# Reshaping a nanobody against a VRR-NUC domain protein

The target was a VRR-NUC domain-containing protein from Rubrobacter calidifluminis: MKNARVLREEYLRELDFSISEKNFTTRVKGIFRAAGWLTYHTWNSKHSDAGFPDLICVKDERIVAIELKVGRNRPTGHQRRWLEALARAGIETYVMWPRYEPEITKIAAGESSAREGKLEKR

The starting binder was this nanobody: DVQLVESGGGLVQAGGSLGLSCAASGTDAKGRVVGWYRQAPGKQREMVATSGVNGRANYADSAKGRFTISRDNAKNTVYLQMNSLKPEDTAVYYCNYRPAWSLDPEDGYWGQGTQVTVSS

The two are predicted to dock like this:
Amino acid sequence: MKNARVLREEYLRELDFSISEKNFTTRVKGIFRAAGWLTYHTWNSKHSDAGFPDLICVKDERIVAIELKVGRNRPTGHQRRWLEALARAGIETYVMWPRYEPEITKIAAGESSAREGKLEKR
Amino acid sequence: DVQLVESGGGLVQAGGSLGLSCAASGTDAKGRVVGWYRQAPGKQREMVATSGVNGRANYADSAKGRFTISRDNAKNTVYLQMNSLKPEDTAVYYCNYRPAWSLDPEDGYWGQGTQVTVSS
């Protein structure tokens, strides 16, 4: 019998595979726009430098740069380089999978991630 | 090689204060989320406080109003000022440096921990 920790990880993995990256991007954009943010979705990387984040969201004095992933996908080396440079410039950055949608919603509402106090599964 | 070294732990009476520090080498606080986590015997490790790249701090409910996180990027050091300490705060305290883009502290580096013991 699988324990609760294994079952939860299987559920979270199922969430990450449940949606295409395109549809996940549309959903995240909608969340930020509904919360009053301006959003910019970067398009074809063929016409821009490799690795720039998928979304730039701006509200008031806050800029959030977001790389969106689904499934088992991880940021590429170029993507990590951009995220690190933006973070060093003081820009709030994230890599997001569907399992983190609750945290996305809180970030868009003006909170920092409220779920950092729930570090389980060591 | 990355090393994070916590210091400032010890034994203190309830109601007292302690200041923790975490000095890092081989990694850089600038551009990272830095934070303090704690683990009491028989309990899961939990977040206490984090400091983001944009100056935003987050606190666990148990720490709000009593603890203050700060960082000094030039010294590559993160601090936790703990006031009004309670026996429930007894734990090993760990610092963590993680990429700013990650919500998962396991993507980052951990220190060895420093023991804080609060006696009644």

Residues are numbered sequentially along each chain, not by an antibody scheme. All structures and binding outcomes here were computed from modeled complexes, not measured.

The site centered on the target's Glu92–Met96 strand, flanked by helices and a C-terminal loop. From the binder's CDR1, Asp28 and Lys30 met target Arg88, while CDR2 reached target Ala87, Gly90, Glu92, Gly110 and Ser112. In CDR3, Trp101 lay along the strand, with Leu103 nearby.

## Trial 1: L103F

With L103F, the binder's predicted affinity rose. In CDR3, leucine had rested against target Tyr94, Met96, Tyr100 and Glu103. Phenylalanine kept those neighbors and also reached Ile107, probably filling this largely hydrophobic patch more completely. This became the best design so far.

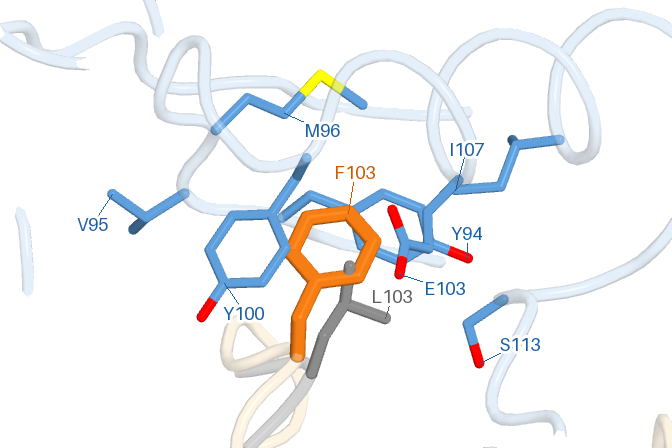
L103F beside target Tyr94, Met96, Tyr100 and Ile107, with the old side chain gray, the new one orange and target residues blue. These views use one predicted model apiece and draw its polar contacts as dashes; the text counts only contacts that most of the models share.

## Trial 2: K30A+F103M

Incorporating K30A+F103M reduced predicted affinity. Binder Ala30 preserved the backbone hydrogen bond to target Arg88, but Met103 fell short of Ile107. Binder Arg32 also came near Arg88, pairing like charges, although new hydrogen bonds formed elsewhere. This trial could not apportion the loss, and neither swap was kept.

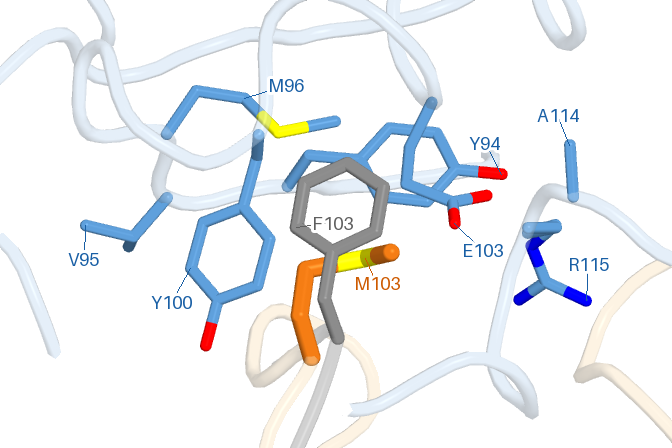
F103M among target Tyr94, Met96, Tyr100 and Glu103.

## Trial 3: W101V

Here W101V was examined, and modeled binding was greatly diminished. Tryptophan had covered target Leu83, Thr93, Tyr94 and Val95, making a backbone-to-backbone hydrogen bond with Val95. Valine left the strand and touched Leu83, Glu84 and Leu119 instead. The binder shifted, gaining contacts with the C-terminal loop but losing hydrogen bonds to Arg88 and Glu92. The large ring apparently helped seat the whole interface, and it stayed.

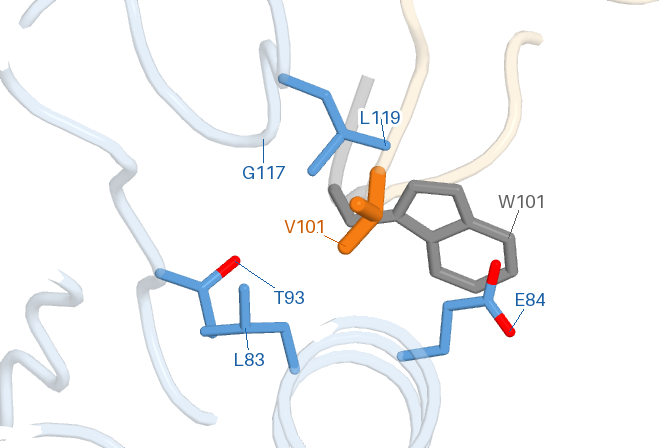
W101V near target Leu83, Glu84 and Leu119, with the old binder laid onto the new pose.

## Trial 4: F103M

When the binder carried F103M alone, its expected affinity fell. Methionine again touched target Tyr94, Met96, Tyr100 and Glu103 while missing Ile107. A new contact between binder Glu46 and target Lys118 did not compensate. A slender, flexible chain seemed to fill this patch less well than a ring, so Phe103 remained.

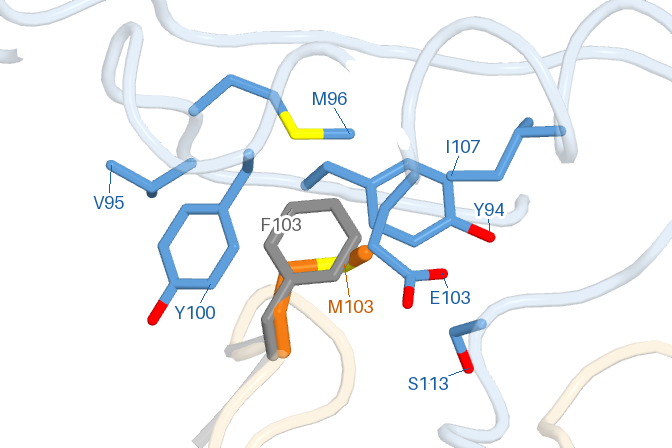
F103M with target Tyr94, Met96, Tyr100 and Ile107.

## Trial 5: R56N

Incorporating R56N left predicted affinity about the same. This CDR2 arginine had hydrogen-bonded to the backbone of target Gly110 while sitting near the like-charged Arg62. Asparagine merely grazed Glu116. The binder shifted, losing hydrogen bonds to Arg88 and Glu92 but forming a salt bridge from its Arg32 to target Glu84. Gains and losses may have canceled, and the swap was not adopted.

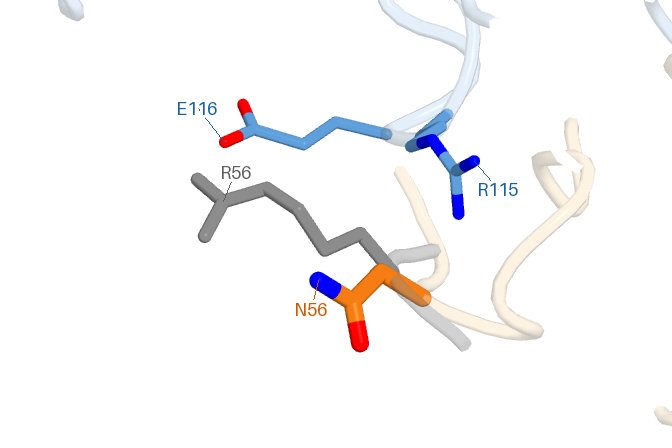
R56N near target Arg115 and Glu116, with the old binder laid onto the new pose.

## Trial 6: W101N

W101N was examined next, and it sharply weakened predicted binding. Asparagine retained the backbone hydrogen bond to target Val95 and still touched Tyr94, but gave up Leu83 and Thr93. Backbone pairing thus appeared insufficient without a broad side chain to bury against the surface. The swap was discarded.

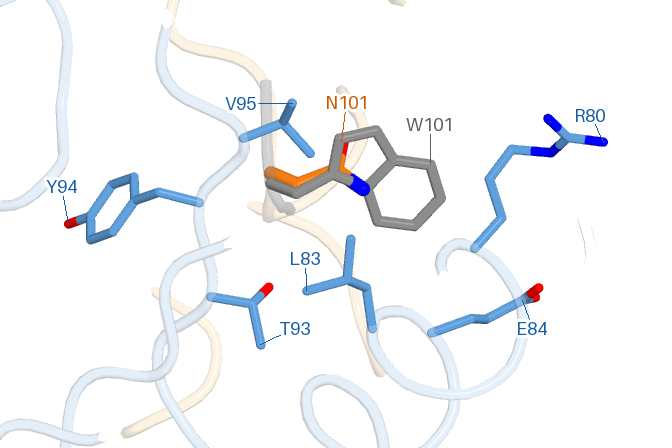
W101N beside target Leu83, Thr93, Tyr94 and Val95.

## Trial 7: D107V

With D107V in CDR3, the binder's computed affinity fell steeply. Aspartate had only brushed target Arg74, and valine found no steady partner. Binder Lys30 also lost its hydrogen bond to target Arg88, but these contacts hardly explain so large a drop. Aspartate may have supported the loop's shape or offered a useful negative charge. It was retained.

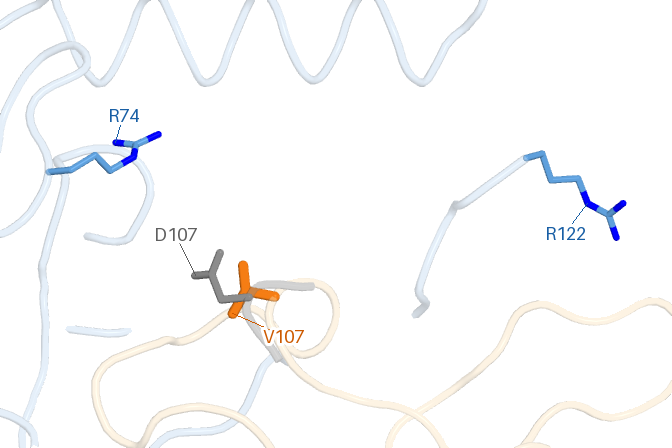
D107V near target Arg74 and Arg122.

## Trial 8: W101H+D104N

Incorporating W101H+D104N lowered expected affinity. Histidine preserved the strand contacts and the Val95 hydrogen bond, but its smaller ring missed target Leu83. Binder Asp104 had been at the fringe of target Tyr100 and Arg122, whereas asparagine made no lasting contact. The Lys30 hydrogen bond disappeared too. Either swap could have contributed, and both were dropped.

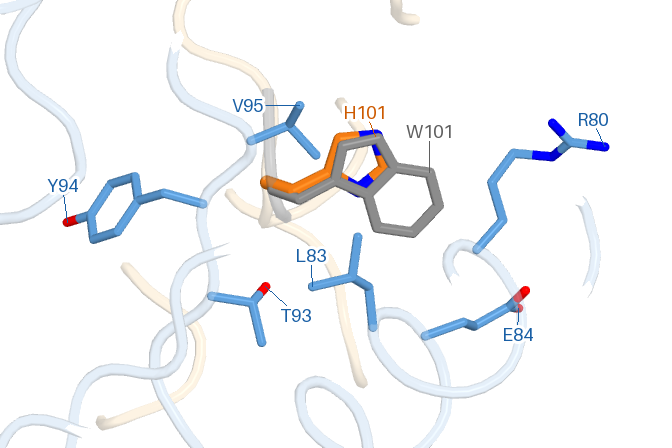
W101H with target Leu83, Thr93, Tyr94 and Val95.

## Trial 9: A100Y

Here the swap was A100Y, and modeled binding was much diminished. This CDR3 alanine had lightly touched target Ala87 and Thr93. Tyrosine pressed against both, along with Leu83 and Glu84, but the binder moved. Its Trp101 lost Leu83 and Thr93, and its Val53 lost Gly90. The added ring probably competed for its neighbor's space, so alanine stayed.

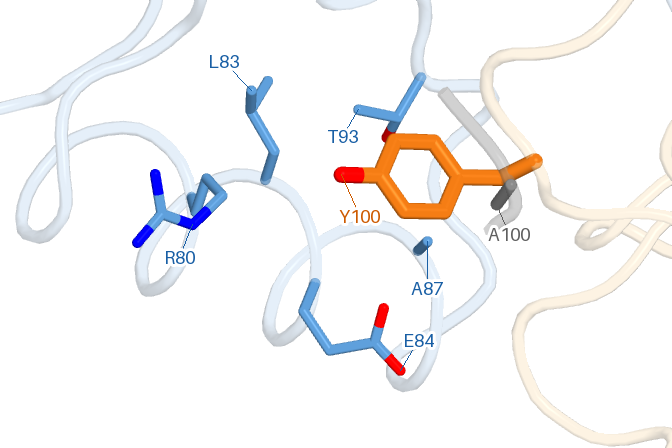
A100Y against target Leu83, Glu84, Ala87 and Thr93.

## Trial 10: N54S

When the binder carried N54S, its predicted affinity fell. The CDR2 asparagine had hydrogen-bonded to target Glu92, whereas serine only skimmed Gly90, and the pose shifted. Serine can also donate a hydrogen bond, but was presumably too short here. Asn54 was kept.

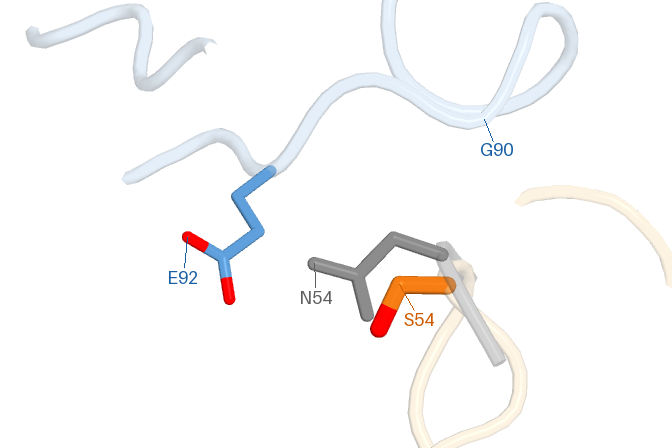
N54S near target Gly90 and Glu92.

## Trial 11: R56A

Incorporating R56A did not appreciably alter predicted affinity. Both the hydrogen bond to target Gly110 and the like-charge approach to Arg62 vanished, and alanine met Glu116 in a different pose. As with asparagine, the benefit and cost of arginine may have balanced, though the new pose clouded that reading. Arg56 remained.

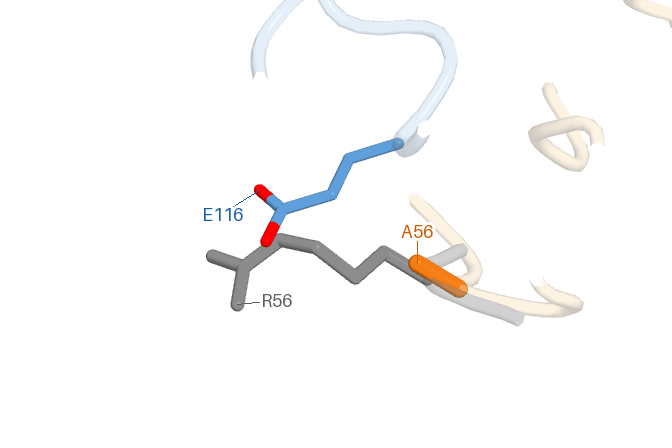
R56A beside target Glu116, with the old binder laid onto the new pose.

## Trial 12: G52Q+D104E

G52Q+D104E was examined, and predicted binding was enhanced. In CDR2, Gly52 had made no steady contact; glutamine lay against target Glu92 and hydrogen-bonded to Tyr94. In CDR3, glutamate, one methylene longer than the marginally engaged aspartate, hydrogen-bonded to target Tyr100 and formed a salt bridge with Arg115. Extra reach plausibly helped at both positions, though neither swap was tested alone. Despite losing the Lys30 hydrogen bond, this became the best design so far.

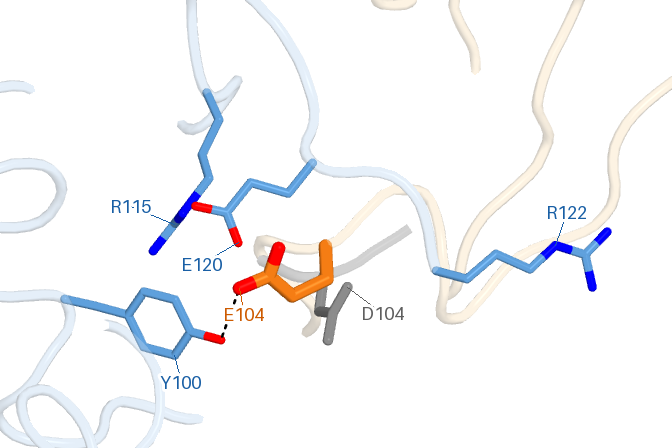
D104E with target Tyr100 and Arg115.

## Trial 13: T50N+W101Y

With T50N+W101Y, the binder's expected affinity rose. In CDR2, Asn50 made less contact with target Ala114 than threonine had. Trp101 had by now been packing only against target Tyr94 and Val95; tyrosine added Arg80, Leu83 and Thr93 while keeping the backbone hydrogen bond. Binder Val53 also regained target Ala87. The contacts suggest a better-fitting aromatic ring, but do not separate the swaps. Both were carried forward.

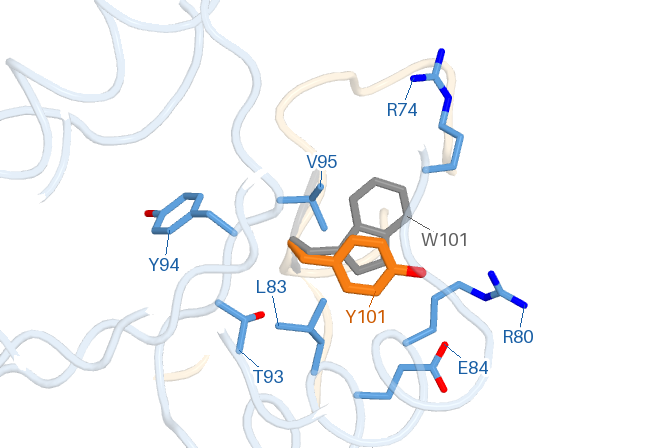
W101Y among target Arg80, Leu83, Thr93, Tyr94 and Val95.

## Trial 14: K30L

Incorporating K30L reduced computed affinity. In the best design so far, Lys30 both leaned on target Arg88 and made a backbone hydrogen bond to it. Leucine kept only the packing, while binder Val53 lost target Ala87 and Tyr101 lost Arg80. The branched side chain may have unsettled the fit along this helix. Lysine stayed.

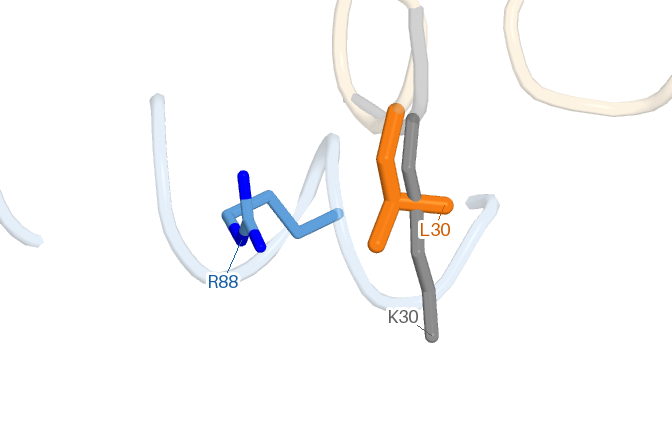
K30L beside target Arg88.

## Trial 15: K30A+F103L

Here K30A+F103L was examined, and predicted binding was diminished. Binder Ala30 scarcely reached target Arg88, Leu103 lost Ile107, and Val53 slipped off Ala87. The result fit the earlier preference for phenylalanine, although alanine's share was unresolved. Neither swap was kept.

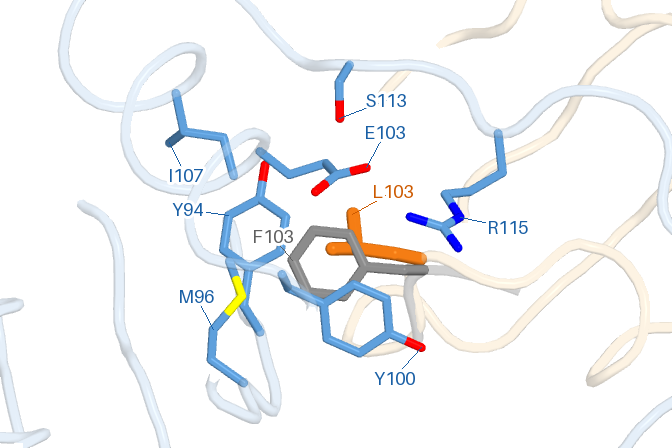
F103L with target Tyr94, Met96, Tyr100 and Ile107.

## The final design

The best design overall came from trial 13 and carried T50N+G52Q+W101Y+L103F+D104E: DVQLVESGGGLVQAGGSLGLSCAASGTDAKGRVVGWYRQAPGKQREMVANSQVNGRANYADSAKGRFTISRDNAKNTVYLQMNSLKPEDTAVYYCNYRPAYSFEPEDGYWGQGTQVTVSS

Its predicted binding was far better than the starting binder's, and its interface was modeled with confidence. Framework residues also took part, with binder Arg45 and Met47 making backbone hydrogen bonds to target Leu119 and Gly117.

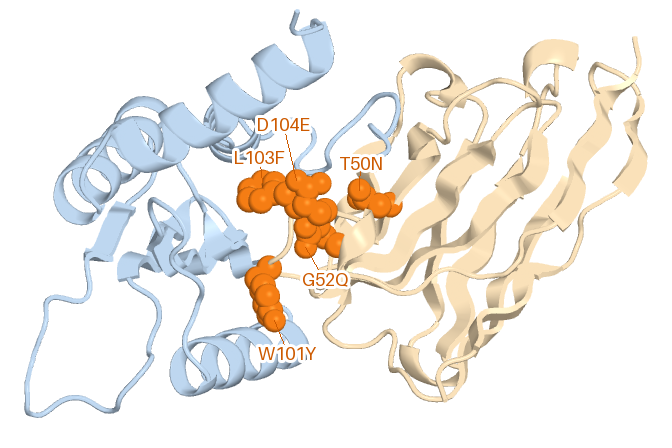
The final complex, with the target pale blue, the binder pale orange and side chains differing from the start shown as orange spheres.

## What this target wants

The predictions favored two aromatic anchors in CDR3. Binder position 101 suited tyrosine or tryptophan, spanning target Leu83 and the strand while its backbone paired with Val95. Position 103 suited phenylalanine, which reached target Ile107 where leucine and methionine did not.

Around these anchors, the models favored polar side chains long enough to meet their partners: binder Asn54 for target Glu92 and, as a jointly tested pair, Gln52 for Tyr94 and Glu104 for Tyr100 and Arg115. They also favored keeping binder Lys30 against target Arg88, where Asp28 supplied a salt bridge. Position 56 tolerated substitution, though the pose changed.

The predictions argued against small side chains at binder position 101, a bulky ring at 100, shortening Asn54, and replacing Asp107 with valine, even though that aspartate hardly touched the target.